# Sequence variation at a minibinder interface with plasma kallikrein

The target was the Apple domain of plasma kallikrein from Bos taurus.

Target sequence: CHRSIYKGIDMRGVNFNASKVRSAKECQERCTNNIHCQFFTYATKTFFSAEYRNTCLLKRSPQGTPTRIKVLSDVESGFSLKAC

Starting minibinder sequence: MILLEEVTFKKYRIEVFLKEEDGEKHAVFIITDLDTGKVLIVDFFFESGSKYSKEQIRQVGDAILATFGENDPELYNFLFSLMKYHVEFVEANQ

Modelled complex:
Amino acid sequence: CHRSIYKGIDMRGVNFNASKVRSAKECQERCTNNIHCQFFTYATKTFFSAEYRNTCLLKRSPQGTPTRIKVLSDVESGFSLKAC
Amino acid sequence: MILLEEVTFKKYRIEVFLKEEDGEKHAVFIITDLDTGKVLIVDFFFESGSKYSKEQIRQVGDAILATFGENDPELYNFLFSLMKYHVEFVEANQ
């Protein structure tokens, strides 16, 4: 299982849920508690687009892992802890 | 996109590209697990004067290994060195 949260990285896949949370750790908890979520990206309070600040994006993909990683300021990404 | 390097390391094929899009340069790494066919695209974009720290490249390396379910330090060191080299090359040629 992969507990780490990666700063400055957007993990891309199919976004299927967006919600406001206070931290990447909280976003990871939501991903872990959602049966469909495989990985997530959290936009921090300093993200350049005000709409996405404090936003937890839950994601999935057909291969079960990100299909693309982009280096992006003020986001944090990680994996569901279901396998832990 | 312009191919900069193609290398095979262990079961992975890594293709490195320079991509220009709307005045922005990208260092793009396409990593294929040759045993399973799983593909990961890693994209470092460069806007005016941008630079990537060693820590950012380490974070990317860690995320790549996690994506493939790997914990091999030799694979990590190879990927880190390859990414650092090409990212710095693209930065120098802005």

All structures and binding outcomes described here came from computation, not measurement.

## The binder's fourth strand and first helix

The first trial combined the binder mutations Val39Thr, Asp62Glu and Thr67Ser, and predicted binding was probably weaker. Thr39 kept the backbone hydrogen bond to target Gln63, and Glu62 still lay against target Tyr6. Binder Thr67 had rested on target Thr65, which the smaller serine only grazed, and binder Ala66 lost its backbone hydrogen bond to target His2. The starting design remained the parent sequence, to be replaced only by a variant that ranked higher.

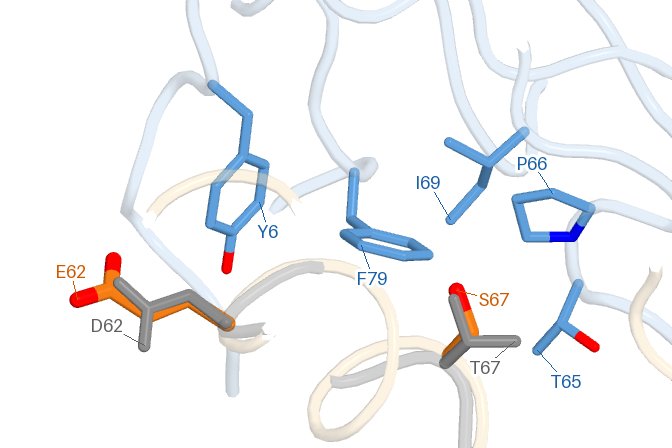
Thr67Ser and Asp62Glu, with old side chains in gray and new ones in orange, near target Tyr6, Thr65 and Pro66 in blue. Only one of the repeated predictions is pictured each time, with dashes for its possible hydrogen bonds; the text goes by what most predictions agree on, which may be fewer bonds.

Lys10Arg and Lys38Arg left predicted binding essentially unchanged. Binder position 10, in a loop, made no lasting contact with either side chain. On the strand, Arg38 settled against target Gln63, which lysine had only brushed, but binder Val39 lost its hydrogen bond to that residue.

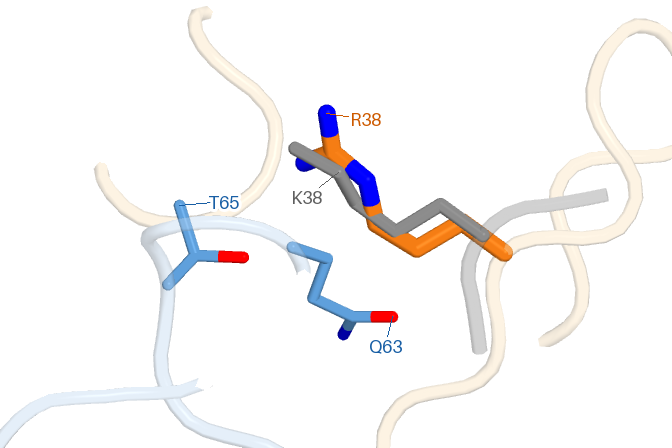
Lys38Arg beside target Gln63 and Thr65.

With Ile41Trp, Phe45Ile and Asp62Ile, the modelled interaction got weaker. Trp41 preserved the backbone pairing with target Thr67 and Ile69, Ile62 stayed on target Tyr6, and loop position 45 gave up a faint contact with target Val71. Hydrogen bonds from binder Val39 and Gln59 also disappeared, although no single mutation could be blamed.

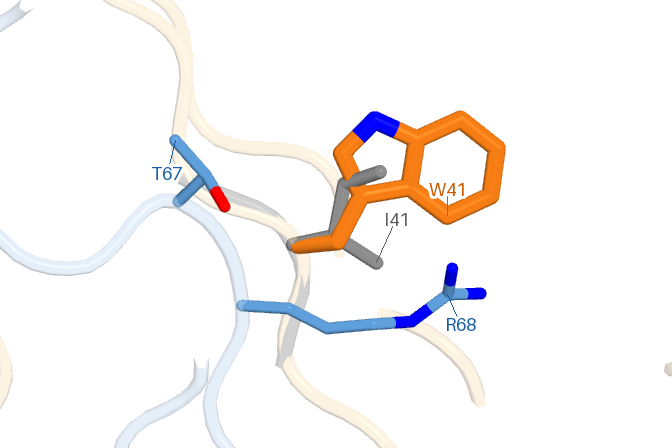
Ile41Trp with target Thr67 and Arg68.

Leu40Ile together with Gln59Tyr was predicted to diminish binding. Leu40 had spanned target Thr67, Arg68 and Ile69, whereas isoleucine, which branches closer to the backbone, reached only Ile69. On the helix, Tyr59 leaned on target Tyr6 and Lys7 but lacked glutamine's hydrogen bond to the Lys7 backbone. Either loss may have contributed.

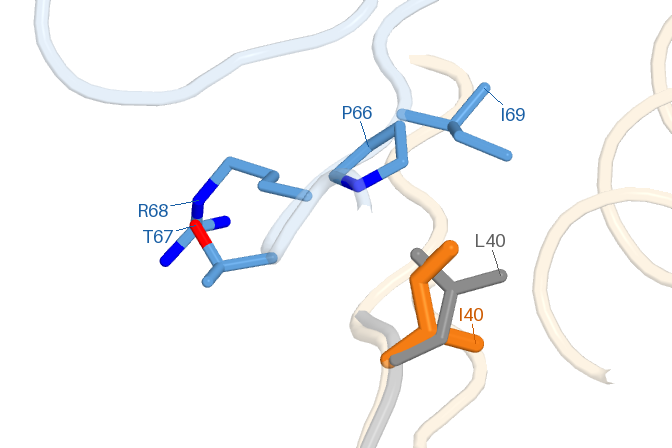
Leu40Ile alongside target Pro66, Thr67, Arg68 and Ile69.

Leu40Trp and Ala66Trp made predicted binding far weaker. Trp40 contacted target Pro66 and Ile69, leaving Thr67 and Arg68, while Trp66 covered target Cys1, His2 and Phe79 without alanine's backbone hydrogen bond. Binder Asp43 also lost its backbone pairing with target Val71, suggesting that the added bulk disturbed the strand.

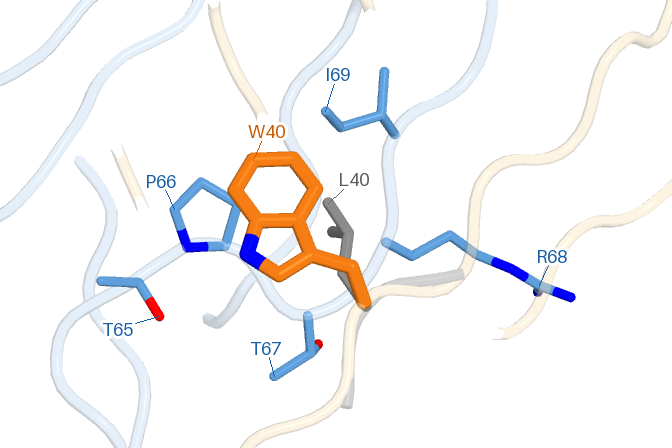
Leu40Trp facing the target segment from Thr65 to Ile69.

When Val39Gln was paired with Gln59Tyr, the design was less likely to bind, by the model. Gln39 lost the backbone hydrogen bond to target Gln63, and Tyr59 again exchanged a hydrogen bond for packing on target Tyr6 and Lys7. As in the earlier tyrosine variant, binder Val60 came away from target Ile9.

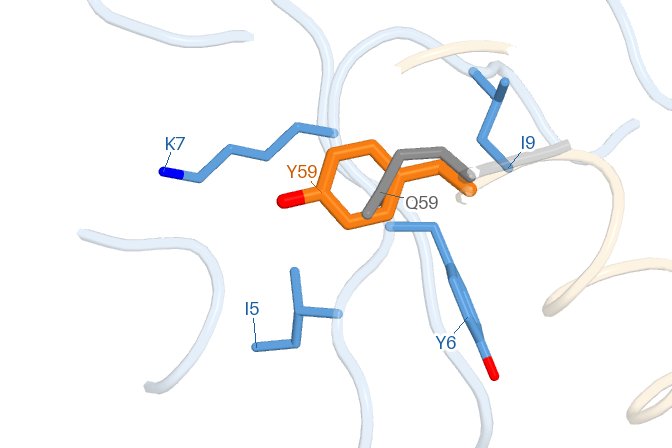
Gln59Tyr near target Tyr6, Lys7 and Ile9.

## The surfaces around target Gln63 and Tyr6

Predicted binding held about level with Lys38His and Val39Ser. His38 packed against target Gln63 and hydrogen-bonded to it, while Ser39 dropped the backbone bond that valine had made there. One contact may have compensated for the other.

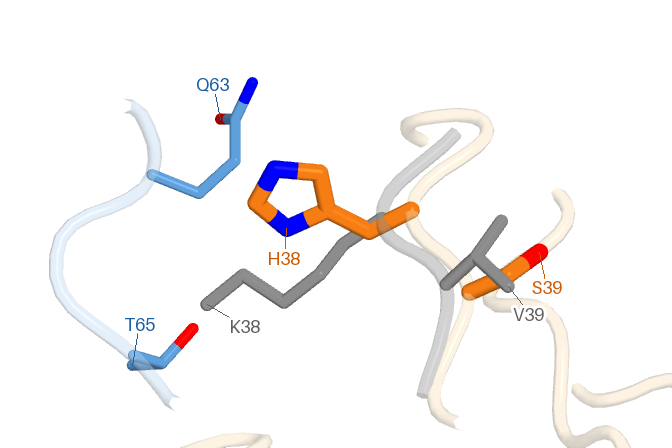
Lys38His and Val39Ser next to target Gln63 and Thr65.

Val39Leu with Thr67Ser made little difference to the modelled interaction. Leu39 retained the bond to target Gln63, which ran through the binder's backbone. Ser67 again loosened the contact with target Thr65, so that packing appeared to matter little.

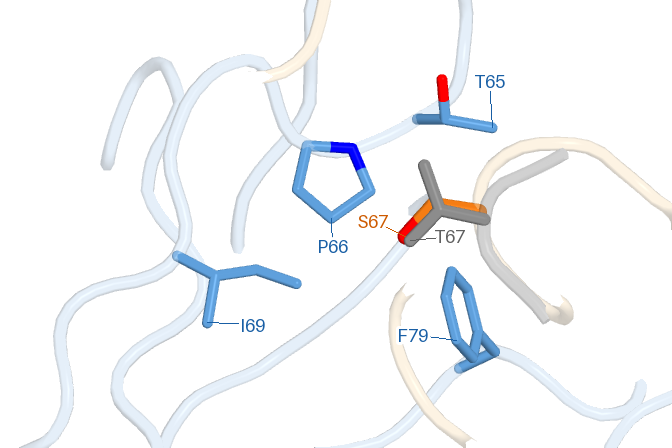
Thr67Ser among target Thr65, Pro66, Ile69 and Phe79.

The ninth trial, Val39Thr, Gln59Asn and Thr67Ser, left predicted binding about the same. Thr39 still bonded to target Gln63, Ser67 made only glancing contacts, and the shorter Asn59 missed the backbone of target Lys7. New contacts, including a hydrogen bond from binder Lys38 to target Thr65, may have offset these losses.

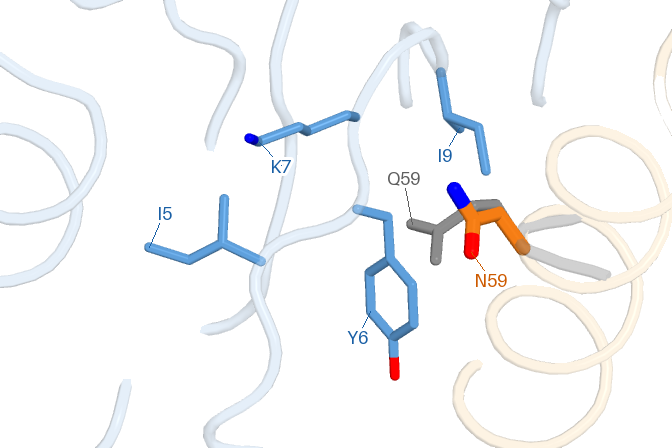
Gln59Asn with target Ile5, Tyr6, Lys7 and Ile9.

Tyr52Phe and Ala66His reduced predicted binding. In the loop, Phe52 rested on target Val71 as tyrosine had. His66 stayed against target His2 and Phe79 but lost the backbone hydrogen bond to His2. Together with the tryptophan variant, this suggested limited room at binder position 66, although neither replacement was tested alone.

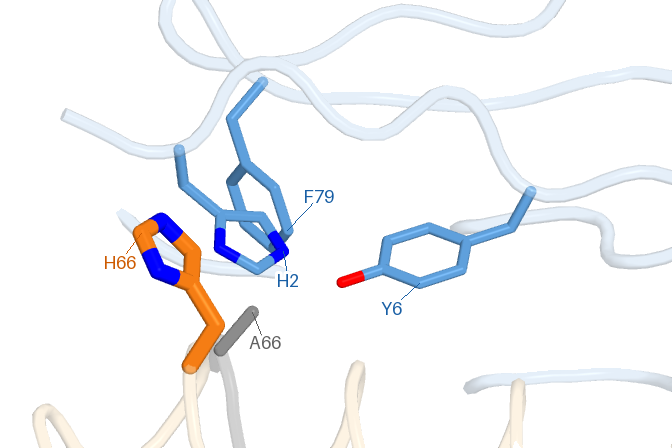
Ala66His beside target His2, Tyr6 and Phe79.

Lys38Gln, Ala63Trp and Ile64Leu slightly weakened the modelled interaction. Gln38 and Leu64 lost the marginal contacts of their predecessors. Trp63 extended beyond alanine's partner, target Tyr6, to Met11, Pro66 and Ile69, while binder Leu40 lost target Arg68 and Ile69. The indole may have competed with the leucine for the same surface.

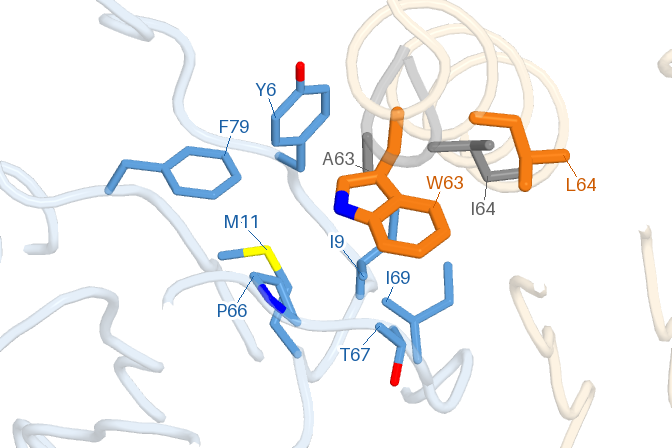
Ala63Trp and Ile64Leu near target Tyr6, Met11, Pro66 and Ile69.

## The strand, loop and helix around target Val71

Predicted binding was slightly reduced by Val39Gln and Asp43Ile. Both positions kept their backbone hydrogen bonds, but isoleucine could not replace aspartate's salt bridge to target Arg68, and binder Ile41 lost its packing on that arginine. A negative charge probably suited this site between target Arg68 and Lys70.

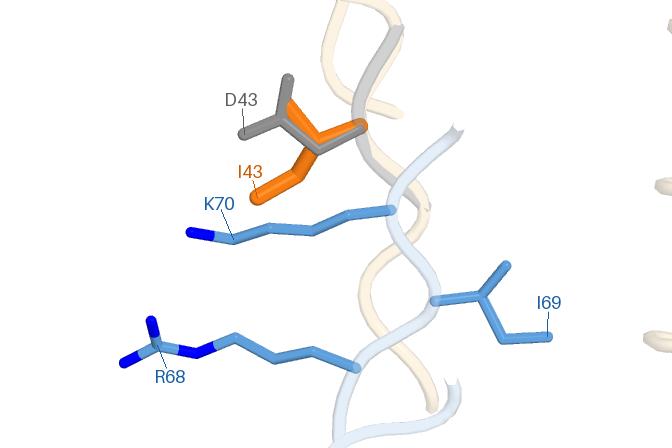
Asp43Ile opposite target Arg68, Ile69 and Lys70.

Phe45Ser and Val60Phe slightly improved predicted binding. Ser45 remained peripheral, as phenylalanine had been. Val60 had contacted target Ile9, and the larger ring additionally reached target Ile69, Lys70 and Val71. Elsewhere, binder Phe46 replaced Phe44 against target Val71. Broader nonpolar contact may have helped, and both mutations entered the parent sequence.

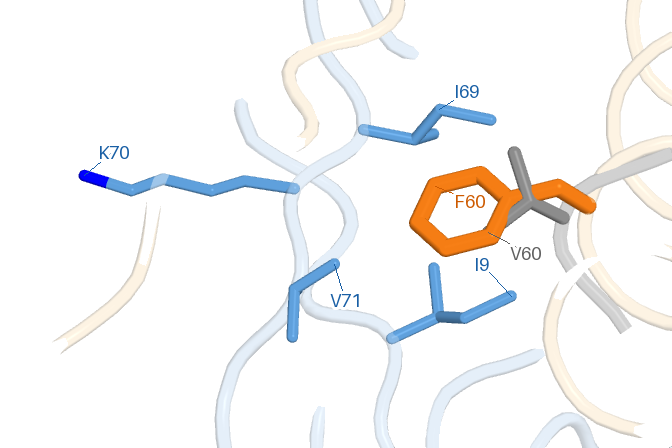
Val60Phe with target Ile9, Ile69, Lys70 and Val71.

Phe46Asp, combined with the reversion Phe60Val, made the modelled interaction slightly stronger. Phe46 had simply lain against target Val71; aspartate contacted target Val71 and Leu72 and hydrogen-bonded to both the backbone and side chain of Ser73. Binder Asp43 also gained a salt bridge to target Lys70. Since Val60 retained only target Ile69, the polar gains plausibly outweighed the lost ring. This variant became the parent sequence.

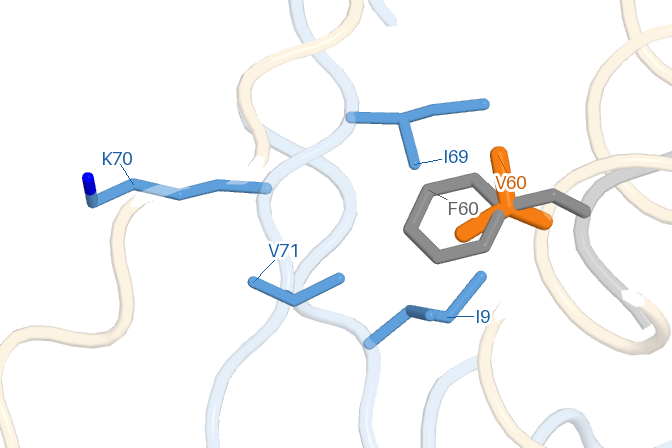
Phe60Val amid target Ile9, Ile69, Lys70 and Val71.

After Gln59Asn and Ile64Thr, predicted binding was roughly unchanged. Asn59 preserved glutamine's hydrogen bond to the backbone of target Lys7 and lay against Tyr6, while Thr64, like isoleucine, scarcely reached target Ile69. The pair was not carried forward.

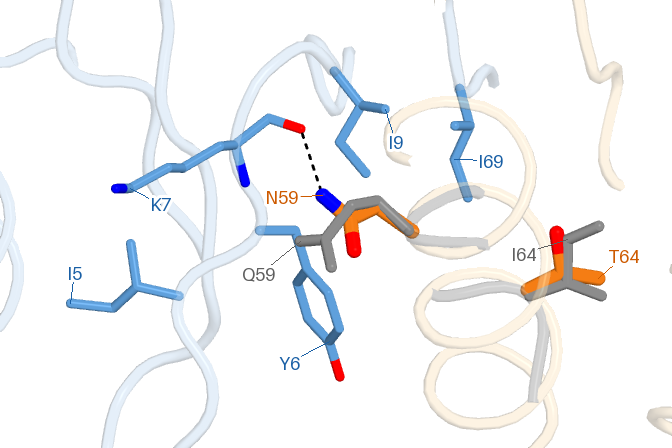
Gln59Asn and Ile64Thr near target Tyr6, Lys7 and Ile69.

Ser45Phe, Tyr52Val and Gln59Asn were predicted to boost binding. Phe45 kept the backbone hydrogen bond to target Lys70, though serine's side-chain bond was lost, and Asn59 maintained the bond to target Lys7. Val52 sat against target Val71, which tyrosine only skimmed in the parent sequence. Binder Gln56 also reached target Val71, and binder Ser50 bonded to target Ser73. The compact valine may have let the loop settle closer, but its effect was not isolated. All three mutations joined the parent sequence.

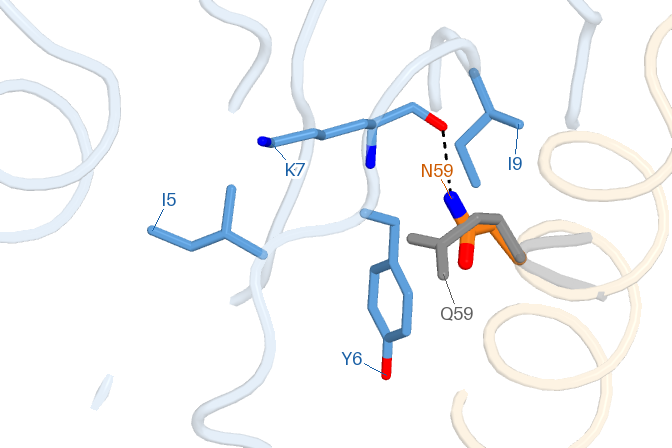
Gln59Asn alongside target Tyr6, Lys7 and Ile9.

## The middle of the strand and the loop near target Phe48

With Val42Trp and Ser48Ile, the design was far less likely to bind, by the model. Trp42 pressed against target Ile69, which valine had hardly contacted, and Ile48 stayed on target Phe48, as serine had. Binder Asp43, however, lost its salt bridges to target Arg68 and Lys70, and binder Lys38 lost its bond to target Thr65. The bulky indole may have shifted the strand, at a cost that new contacts elsewhere did not repay.

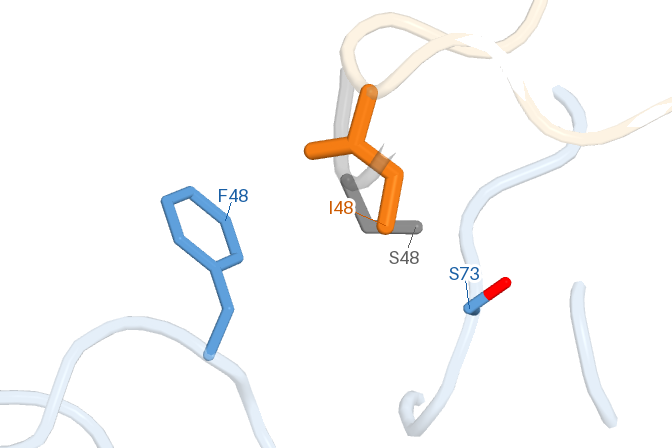
Ser48Ile beside target Phe48 and Ser73.

Ser48Tyr, Asn59Tyr and Asp62Leu had no clear effect on predicted binding. Tyr48 spread from target Phe48 onto Phe47 and Leu72, and Leu62 remained on target Tyr6. Tyr59 again forfeited the hydrogen bond to target Lys7, and binder Glu47 lost its salt bridge to target Arg12. The extra packing may have balanced these polar losses, and the parent sequence was retained.

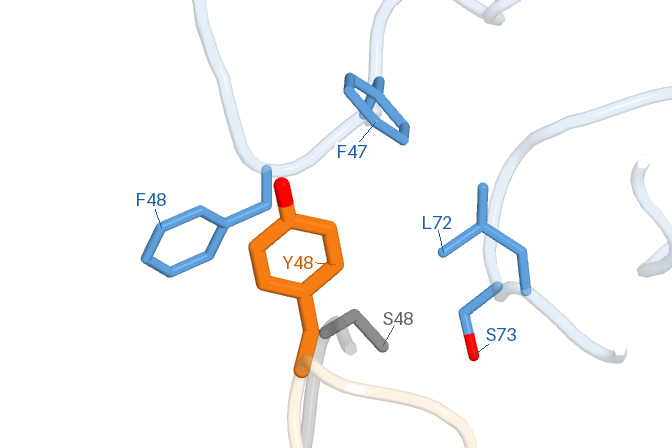
Ser48Tyr with target Phe47, Phe48, Leu72 and Ser73.

Ile41Tyr and Phe45Gln left the modelled interaction much as it was, and neither was kept. Tyr41 preserved the backbone pairing with target Thr67 and Ile69 and the packing on Arg68, while Gln45 kept the backbone bond to target Lys70. Reliance on main-chain hydrogen bonds may explain this tolerance.

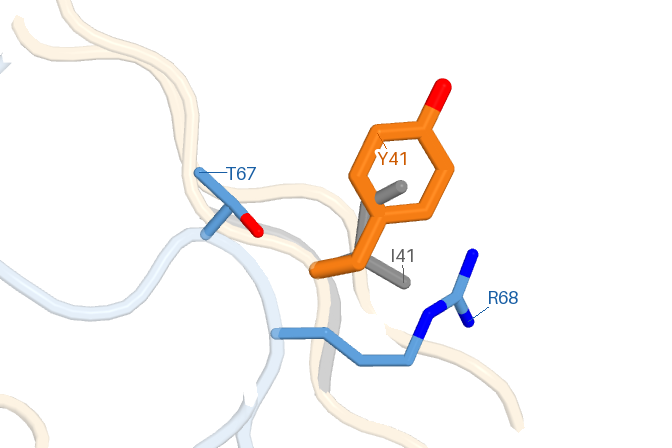
Ile41Tyr next to target Thr67 and Arg68.

## The interface as a whole

The best design came from the sixteenth trial. It differed from the start by Phe46Asp, Tyr52Val and Gln59Asn, and its predicted binding was far stronger.

Final sequence: MILLEEVTFKKYRIEVFLKEEDGEKHAVFIITDLDTGKVLIVDFFDESGSKVSKEQIRNVGDAILATFGENDPELYNFLFSLMKYHVEFVEANQ

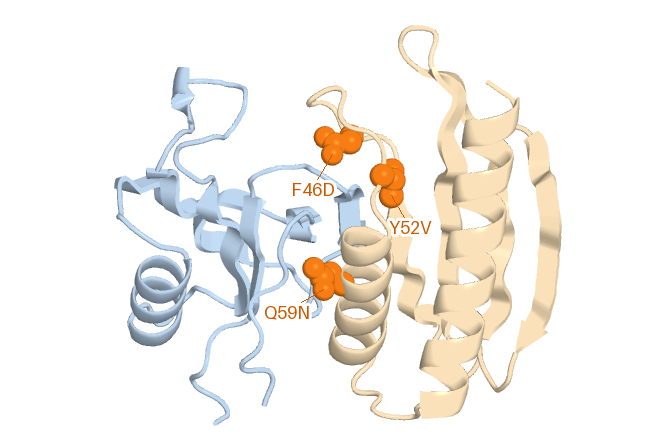
The final complex, with the target in pale blue, the binder in pale orange and the side chains that differ from the start as orange spheres.

The predictions favored a binder strand paired with target Thr67, Ile69 and Val71 through the backbone of binder positions 41 and 43. Leucine suited binder position 40, and aspartate suited position 43, between the positive charges of target Arg68 and Lys70. In the binder's loop, the preferred combination placed a small hydrogen-bond acceptor, Asp46, by target Ser73 and a compact nonpolar residue, Val52, on target Val71. Along the helix, it offered an amide at position 59 to the backbone of target Lys7, valine or phenylalanine at position 60, and alanines at positions 63 and 66 against target Tyr6, His2 and Phe79.

Binder positions 38, 39, 45 and 67 tolerated some variation. Although mutations were always tested in groups, the predictions argued against tryptophan at binder positions 40 to 42, large rings at 63 and 66, and giving up the charge at 43 or the amide at 59 without a compensating gain.